Designing a minibinder against a MarR family regulator

The starting design was a 90-residue helical minibinder, modelled against a MarR family transcriptional regulator from Nitrobacteraceae. All structures here were computed, as was every verdict on whether a change helped, hurt or preserved binding; nothing was measured.

Target sequence: MSNLKDPSNIDEYLAFRIYNLGKLAARGAGMMLRRELGIGRRDWRILAYVAQRPGLSLGELAEVADIEPELASRGVGKLVGSGIIAKTRLPENKRLLALSLTDAGQALYEQAQRKTKAYNRDFAACLSDEDAHVLDRLLRKLSERAAELTHLQAAAGGQDDIVE

Starting binder: GKVDIFLAMFLESQANELYEESKEYLYRQGLSEKTKKGRKLIKELLFARDDFFESLDRIAADPNGSEEDVRAAVAKYLANVKTILAKVGQ

The two are predicted to dock like this:
């Protein structure tokens, strides 16, 4: 009998099942955003972080969004060129350019937010309210455990970074 | 479109592997983030992969997207990587 705690092959490992589910869901949402708003998955991530944290520098954006710095620069550059993001200097913020949404960018973000919320509702609609609440609790539990195990691995391997 | 979502996911995984293998090749040639030429070539590899992912996303979102379009995107990506890596000897 296959179960979550005793997988029969690599595809049944809990981490791979969660990862593959996440990839499938993200691609579907990305296809929807591309079709309906002409923006890609990375554009959505950039829009969302800039909207929620106005004033981020490019470097801060790359870090919080987990985007390679050169790709964040490229993505922001395209959004600046299309009038969606503005670079502004804040007097007390040292000379670094702060990112913010233009009026057009705010409107696009709000449309994308509505569509991604609707997409998420459709995705979760296969679950009863009861099952959705249980799943939410279980995902939090697994997230906490994964963080604990990751910290344990970092502590165990930090002194032997030169692997022979 | 008619693009198999699992094929697209597989191709993205393969592109990630090629990117890492290409960087390892550069490292063995003494070209890394610490050299001007290495930074330039790594950036070119990164952008080639990014262009490929963008192409796959566009094809997947296009109602008329086809497997022929996917094959063309793959061929273009591989040619770009080959061209970039050929610059190592220059």
């Amino acid at each position: 009998m296959s179960n979550l705690k005793d997988p029969s092959n690599i595809d049944e490992y809990l981490a791979f099942r969660i990862y593959n589910l996440g990839k499938l869901a993200a691609r579907g949402a990305g296809m929807m955003l591309r079709r309906e708003l002409g923006i890609g998955r990375r554009d959505w991530r950039i829009l969302a972080y800039v909207a929620q944290r106005p004033g981020l520098s490019l470097g801060e954006l790359a870090e919080v969004a987990d985007i390679e710095p050169e790709l964040a620069s490229r993505g922001v550059g395209k959004l600046v060129g299309s009038g969606i993001i503005a670079k502004t200097r804040l007097p007390e913020n040292k000379r670094l350019l702060a990112l913010s949404l233009t009026d057009a960018g705010q409107a696009l973000y709000e449309q994308a937010q509505r569509k991604t919320k609707a997409y998420n509702r459709d995705f979760a609609a296969c679950l009863s309210d009861e099952d959705a609440h249980v799943l939410d609790r279980l995902l939090r539990k697994l997230s906490e455990r994964a963080a604990e195990l990751t910290h344990l691995q970092a502590a165990a391997g930090g002194q032997d970074d030169i692997v022979e | 479109g008619k693009v198999d979502i699992f094929l697209a996911m597989f191709l993205e995984s393969q592109a990630n592997e090629l990117y890492e293998e290409s960087k390892e090749y550069l490292y063995r040639q003494g070209l890394s983030e610490k050299t001007k030429k290495g930074r330039k070539l790594i950036k070119e590899l990164l952008f080639a992969r990014d262009d490929f992912f963008e192409s796959l996303d566009r094809i997947a979102a296009d109602p008329n997207g086809s497997e022929e379009d996917v094959r063309a995107a793959v061929a273009k990506y591989l040619a770009n990587v080959k061209t970039i890596l050929a610059k190592v000897g220059q």

The binder lay with its first two helices against a largely helical, arginine-rich surface. From helix 1, Ile5 rested on the target's Leu24 and Arg27, Met9 on Lys23 and Leu24, and Glu12 formed salt bridges with Arg27 and Arg41. From helix 2, Asp57 paired with those same arginines, Asp50 with Arg42 and Arg74, Asp51 with Arg74, Glu54 with Arg34, and Arg49 with Glu68. The binder's Leu46 and Phe47 covered the target's Leu71, while its Ala60 met Met31 and its Arg58 and Ala61 met Arg34. Each round changed the incumbent, the best design up to that point.

Round 1 introduced E12V and A60R, and predicted affinity decreased sharply. The variant had no reliable pose, so only the old contacts can guide an explanation. Valine could not replace the salt bridges from Glu12 to the target's Arg27 and Arg41, and a long cation took the place of the small alanine beside the target's Met31. Either change could have been responsible.

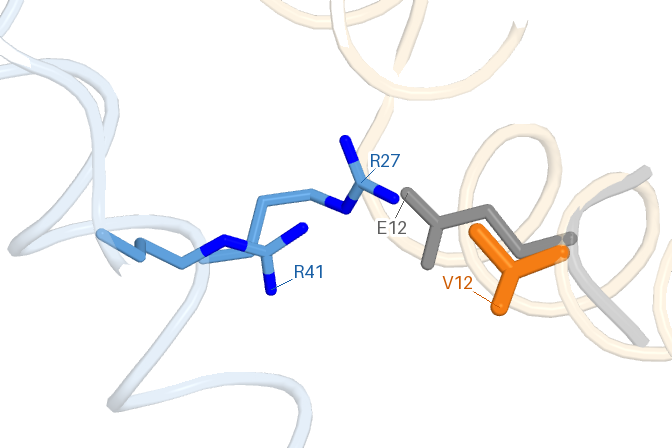
E12V laid onto the earlier pose near target Arg27 and Arg41, with the old side chain gray, the new one orange and target residues blue. Dashes in these pictures mark polar contacts in a single prediction; the text goes by what most predictions agree on, which may be fewer bonds.

In round 2, E12N and D57P brought a large decrease in predicted affinity. The binder could not be placed with confidence. Both original carboxylates had paired with the target's Arg27 and Arg41, and neither replacement was charged. Proline also lacks the backbone NH that a helix needs, so it may have distorted helix 2.

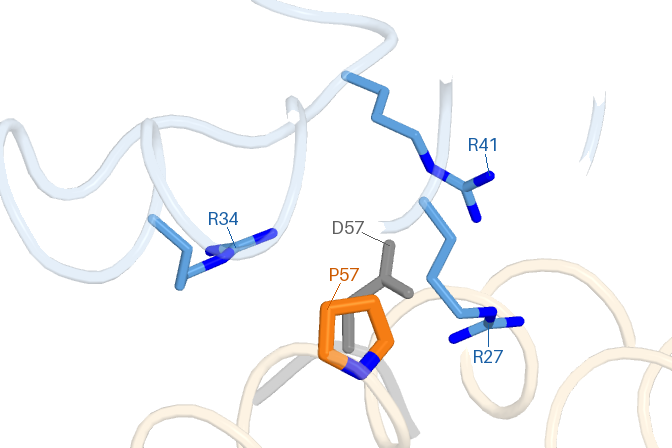
D57P laid onto the earlier pose, with target Arg27, Arg34 and Arg41.

R49F and E54Q, in round 3, left predicted affinity essentially unchanged. Phe49 gave up the salt bridge to the target's Glu68, and Gln54 held the target's Arg34 by a hydrogen bond instead of a salt bridge. Elsewhere the binder's Asp57 gained a bridge to Arg34 and its Phe53 settled against Arg41, while Ala60 left Met31. These gains may have offset the losses. The starting design remained the incumbent.

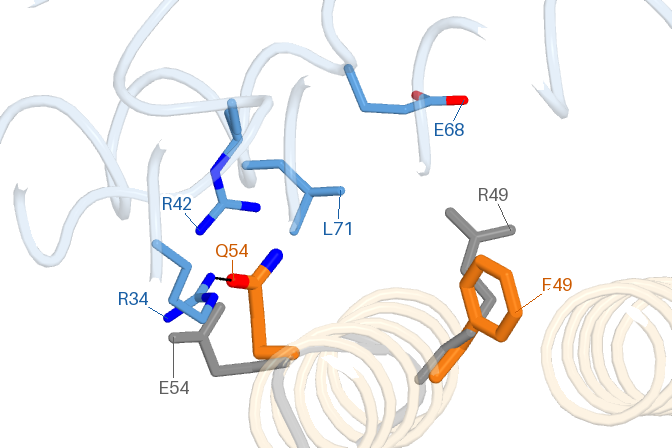
E54Q and R49F, with target Arg34, Arg42, Glu68 and Leu71.

Round 4 combined F6Y with R58I, and predicted affinity increased. The binder's Arg58 had pressed against the target's Arg34, bringing positive charges close together. Isoleucine kept the packing and plausibly relieved the repulsion. Tyr6 just brushed the target's Leu24, where phenylalanine had made no lasting contact. The contributions could not be separated, and both changes entered the incumbent.

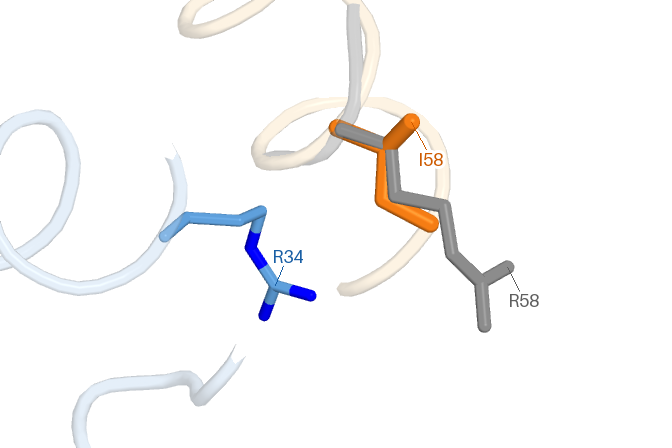
R58I beside target Arg34.

With D51V and E54Y in round 5, predicted affinity decreased steeply. No dependable pose emerged. In the incumbent, Asp51 had formed a salt bridge with the target's Arg74, whereas Glu54 by then only grazed Arg34 and Lys78. Losing the Asp51 bridge was a plausible cause, although a bulky tyrosine at 54 might also have been hard to accommodate.

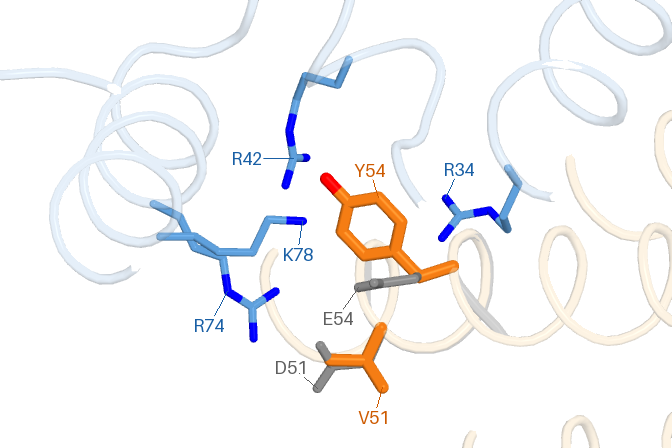
E54Y and D51V laid onto the earlier pose, with target Arg34, Arg42, Arg74 and Lys78.

Round 6 tried M9D and D57Y, which decreased predicted affinity. Asp9 exchanged methionine's packing on the target's Lys23 for salt bridges with Lys23 and Arg27. Tyr57 hydrogen-bonded to Arg41 and lay against it, but the aspartate's bridges to Arg27 and Arg41 were gone, and the binder's Ile58 lost touch with Arg34. New charge pairs at one position apparently did not repay the lost packing and the pairs lost at another.

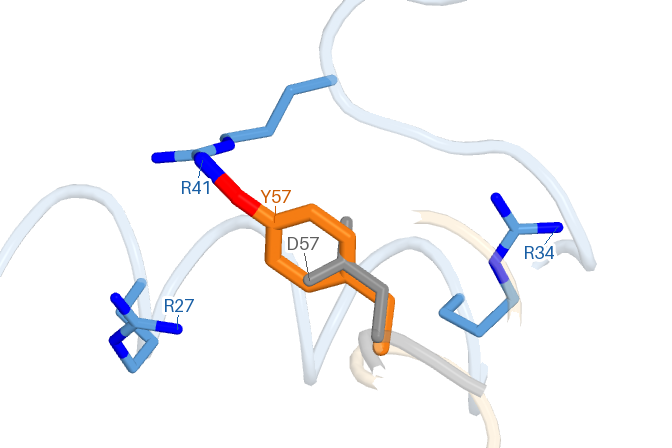
D57Y, with target Arg27, Arg34 and Arg41.

For K43E and D50E in round 7, the result was a decrease in predicted affinity. Glu50 retained the aspartate's salt bridge to the target's Arg42 and its packing on Leu71, but missed Arg74, suggesting that length mattered as well as charge. Glu43 touched the target's Glu70 as lysine had, now setting acid beside acid, which may have added to the cost. A new contact from the binder's Leu46 to Glu68 did not make up the difference.

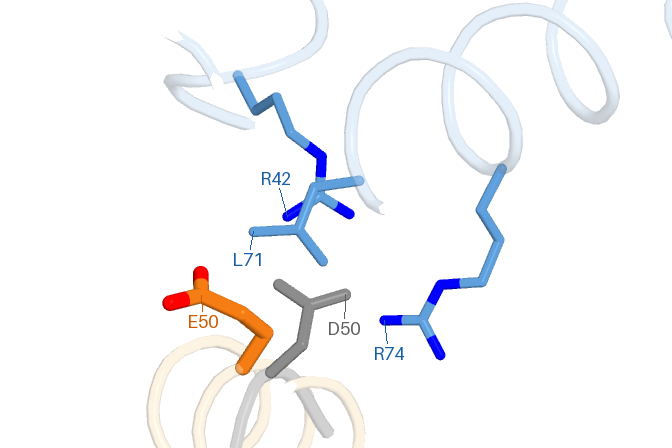
D50E, with target Arg42, Leu71 and Arg74.

Round 8 made R49N and D50Q, and predicted affinity decreased. Gln50 stayed on the target's Leu71 but offered only a hydrogen bond to Arg42 and nothing to Arg74. Asn49 lost the bridge to the target's Glu68, which the binder's Leu46 now touched. Because that bridge had been given up without net harm in round 3, position 50 was the likelier source of the decrease.

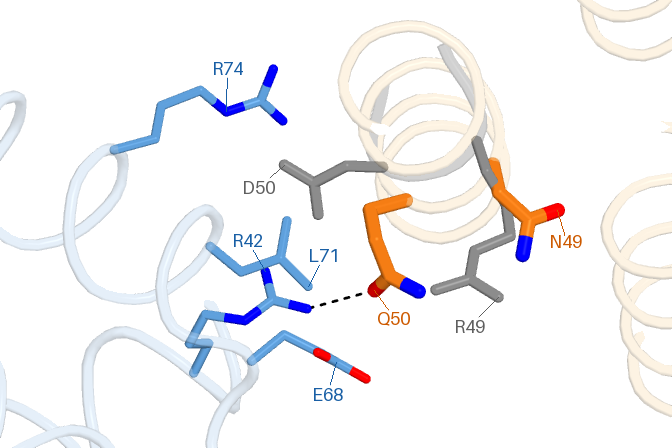
D50Q and R49N, with target Arg42, Glu68, Leu71 and Arg74.

L46Q and F47W followed in round 9, with a large decrease in predicted affinity. The model found no trustworthy placement for this variant. Leu46 and Phe47 had formed a nonpolar cover over the target's Leu71, with Phe47 also touching Glu70 and Arg74. Glutamine made that cover more polar and tryptophan made it bulkier, and either could have spoiled the fit.

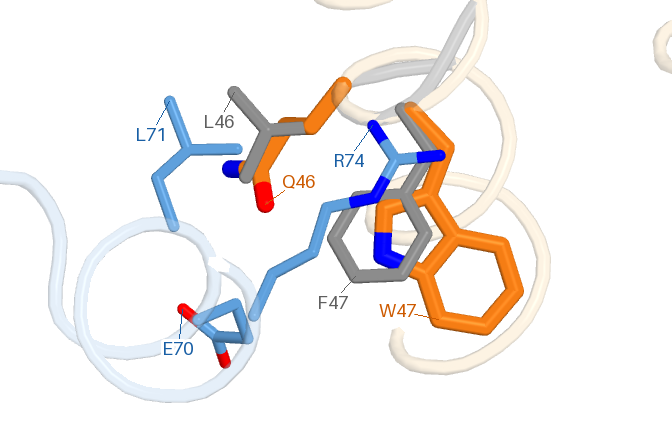
F47W and L46Q laid onto the earlier pose, with target Glu70, Leu71 and Arg74.

In round 10, S13D and F53I increased predicted affinity. Neither original residue had a persistent target contact in the incumbent. Asp13 formed a salt bridge with the target's Lys23, Ile53 lightly touched Arg41, and the binder's Ala8 gained a backbone hydrogen bond to Arg27. Adding an acid while leaving Met9 and the existing acids intact probably helped, though Ile53 may have contributed too. Both changes were carried forward.

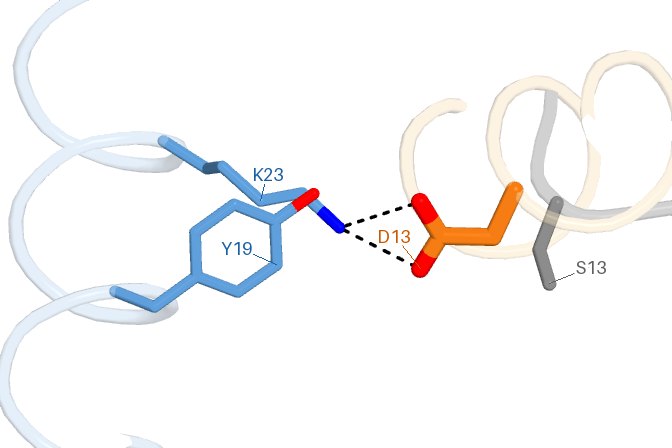
S13D, with target Tyr19 and Lys23.

Round 11 brought E12Q and D51Q, and predicted affinity decreased greatly. The pose became too uncertain to read. Glu12 had paired with the target's Arg27 and Arg41, and Asp51 with Arg74. Glutamine can form hydrogen bonds and is close to glutamate in shape, so the result suggested that charge itself mattered at one or both positions.

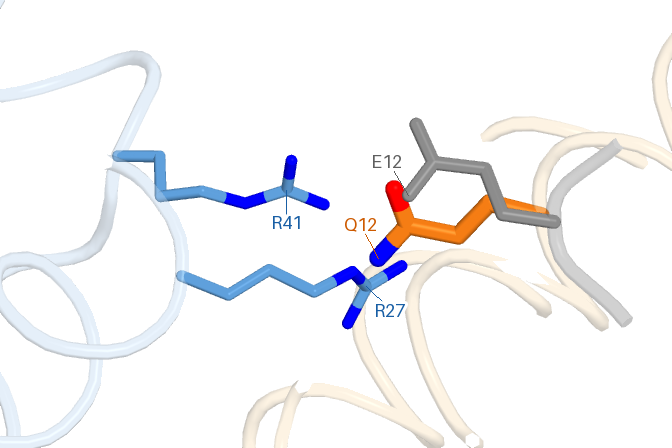
E12Q laid onto the earlier pose, with target Arg27 and Arg41.

After S55A and R71D in round 12, predicted affinity held about steady. The binder's position 55 in helix 2 and position 71 in helix 3 had no sustained contact with the target before or after. Even a charge reversal seemed to matter little at this spot outside the interface. The incumbent stayed as it was.

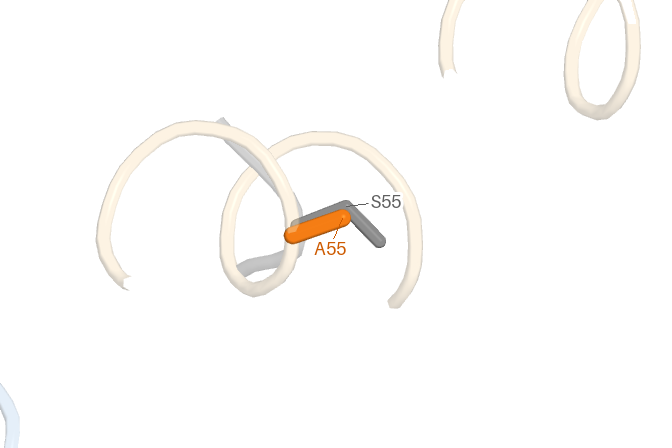
S55A, with no target residue close enough to be drawn.

Round 13 tested I5W and A61Y, and the decrease in predicted affinity was large. Trp5 kept isoleucine's contacts with the target's Leu24 and Arg27 and also reached Met31. Tyr61 still touched Arg34 but lost the alanine's backbone hydrogen bond to Arg35. The binder's Asp13 gained a hydrogen bond to Tyr19, yet Ala8 lost its bond to Arg27 and Ile58 left Arg34. The larger rings may have prevented the helices from seating closely.

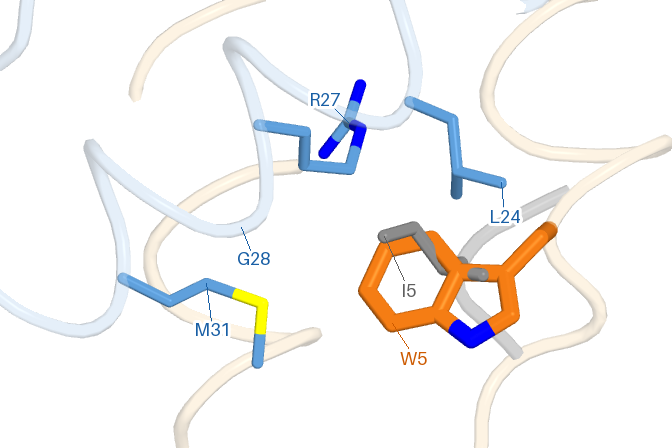
I5W, with target Leu24, Arg27, Gly28 and Met31.

N16K and S22Q, the changes of round 14, gave an increase in predicted affinity. Neither helix 1 position had a stable target contact before or after, and the backbone hydrogen bond from the binder's Ala8 to Arg27 disappeared, so the contacts did not explain the gain. Lysine and glutamine favor helices more than asparagine and serine do, which might have steadied the binder. This variant became the incumbent.

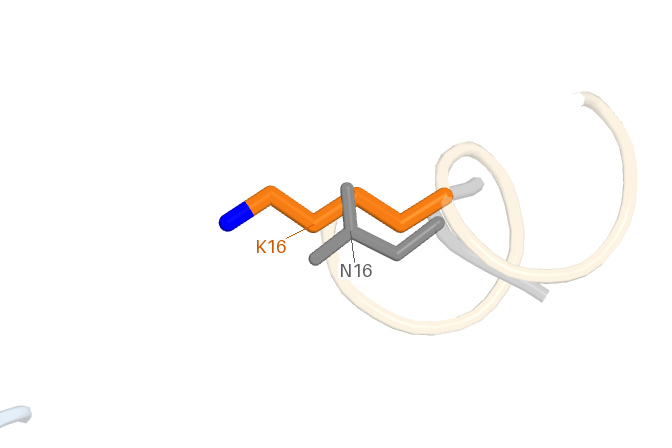
N16K, with no target residue near enough to be drawn.

Round 15 paired D50F with A60L, and predicted affinity decreased substantially. Phe50 lay against the target's Arg42 and Leu71 but could not reproduce the salt bridges to Arg42 and Arg74. Leu60 touched Arg27 as well as Met31. The binder's Asp57 gained a bridge to Arg42 and Lys43 met Glu70, while Met9 left Arg27 and Arg49 parted from Glu68. Together these shifts suggested a disturbed interface in which added packing could not replace charge pairing.

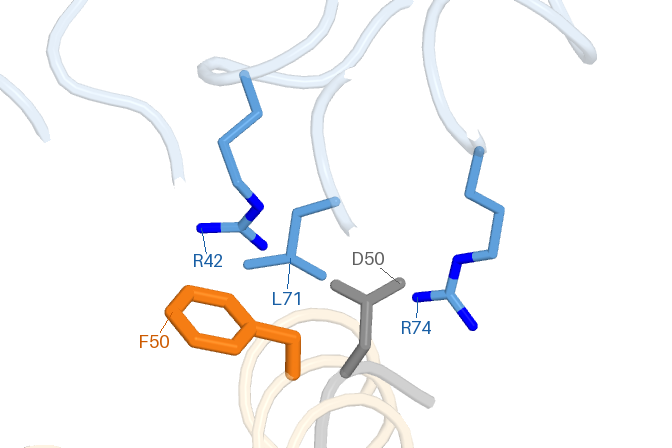
D50F, with target Arg42, Leu71 and Arg74.

Round 16, with V74A and I84V, made no appreciable difference to predicted affinity. Both changes shortened nonpolar side chains in the binder's helix 3, and neither position engaged the target in either form. The trimming was apparently tolerated, but the incumbent was retained.

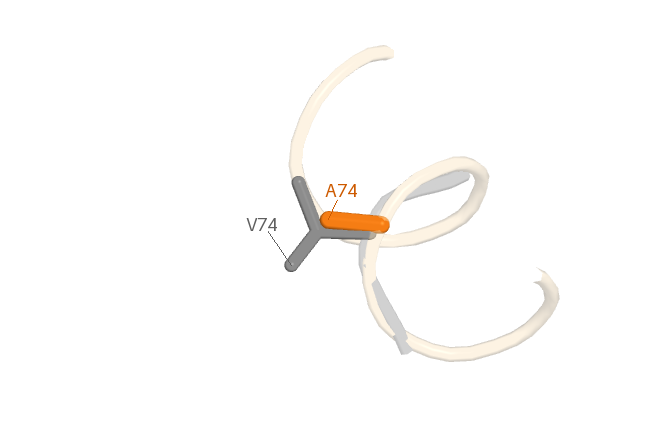
V74A, with no target residue within drawing range.

In round 17, L46Y and R49Y decreased predicted affinity by a wide margin. Tyr46 touched the target's Glu68 and Leu71 just as leucine had. Tyr49 lost the salt bridge to Glu68, and the binder's Met9 slipped off Arg27. An aromatic residue at 49 had been tolerated in round 3, so a poor fit of tyrosine at 46 was a reasonable suspicion, although the contacts did not establish it.

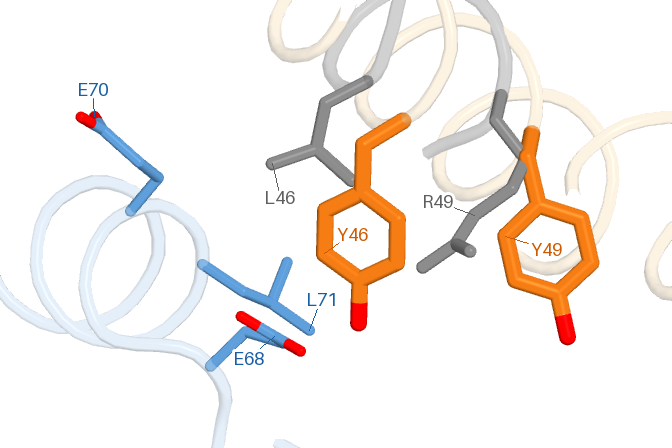
L46Y and R49Y, with target Glu68, Glu70 and Leu71.

The best design overall was the incumbent from round 14, carrying F6Y, S13D, N16K, S22Q, F53I and R58I. Its predicted affinity was far higher than that of the starting design, and its interface was modelled with confidence.

Final binder: GKVDIYLAMFLEDQAKELYEEQKEYLYRQGLSEKTKKGRKLIKELLFARDDFIESLDIIAADPNGSEEDVRAAVAKYLANVKTILAKVGQ

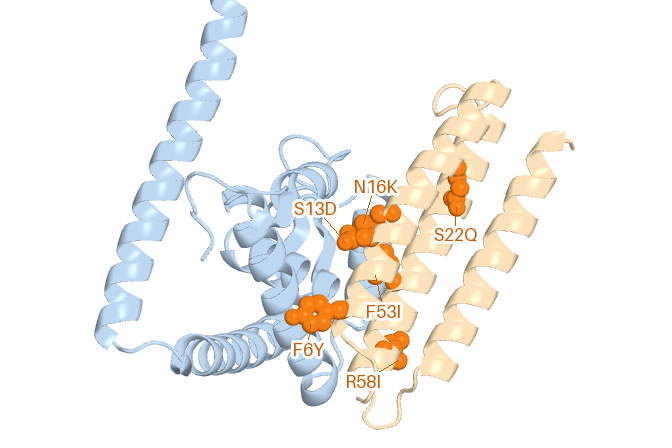
The whole final complex, with the target pale blue, the binder pale orange and side chains that differ from the start as orange spheres.

Against this target, the predictions favored acids facing the basic surface: binder Glu12 and Asp57 for Arg27 and Arg41, Asp50 for Arg42 and Arg74, Asp51 for Arg74, and Asp13 for Lys23. At position 50 they preferred aspartate specifically, since even glutamate missed Arg74. They also favored nonpolar contacts of fitting size: binder Ile5 and Met9 on the target's Leu24 and Arg27, Leu46 and Phe47 over Leu71, uncharged Ile58 against Arg34, and small alanines at 60 and 61 near Met31. The binder's Arg49 and Glu54 appeared more negotiable.

Changes always came in pairs, so these preferences remained inferences. The predictions argued against neutralizing the acids at 12, 50, 51 and 57, placing like charges together, putting proline in helix 2, and enlarging the side chains at 5, 46, 47, 60 and 61, even where the larger residue touched more of the target.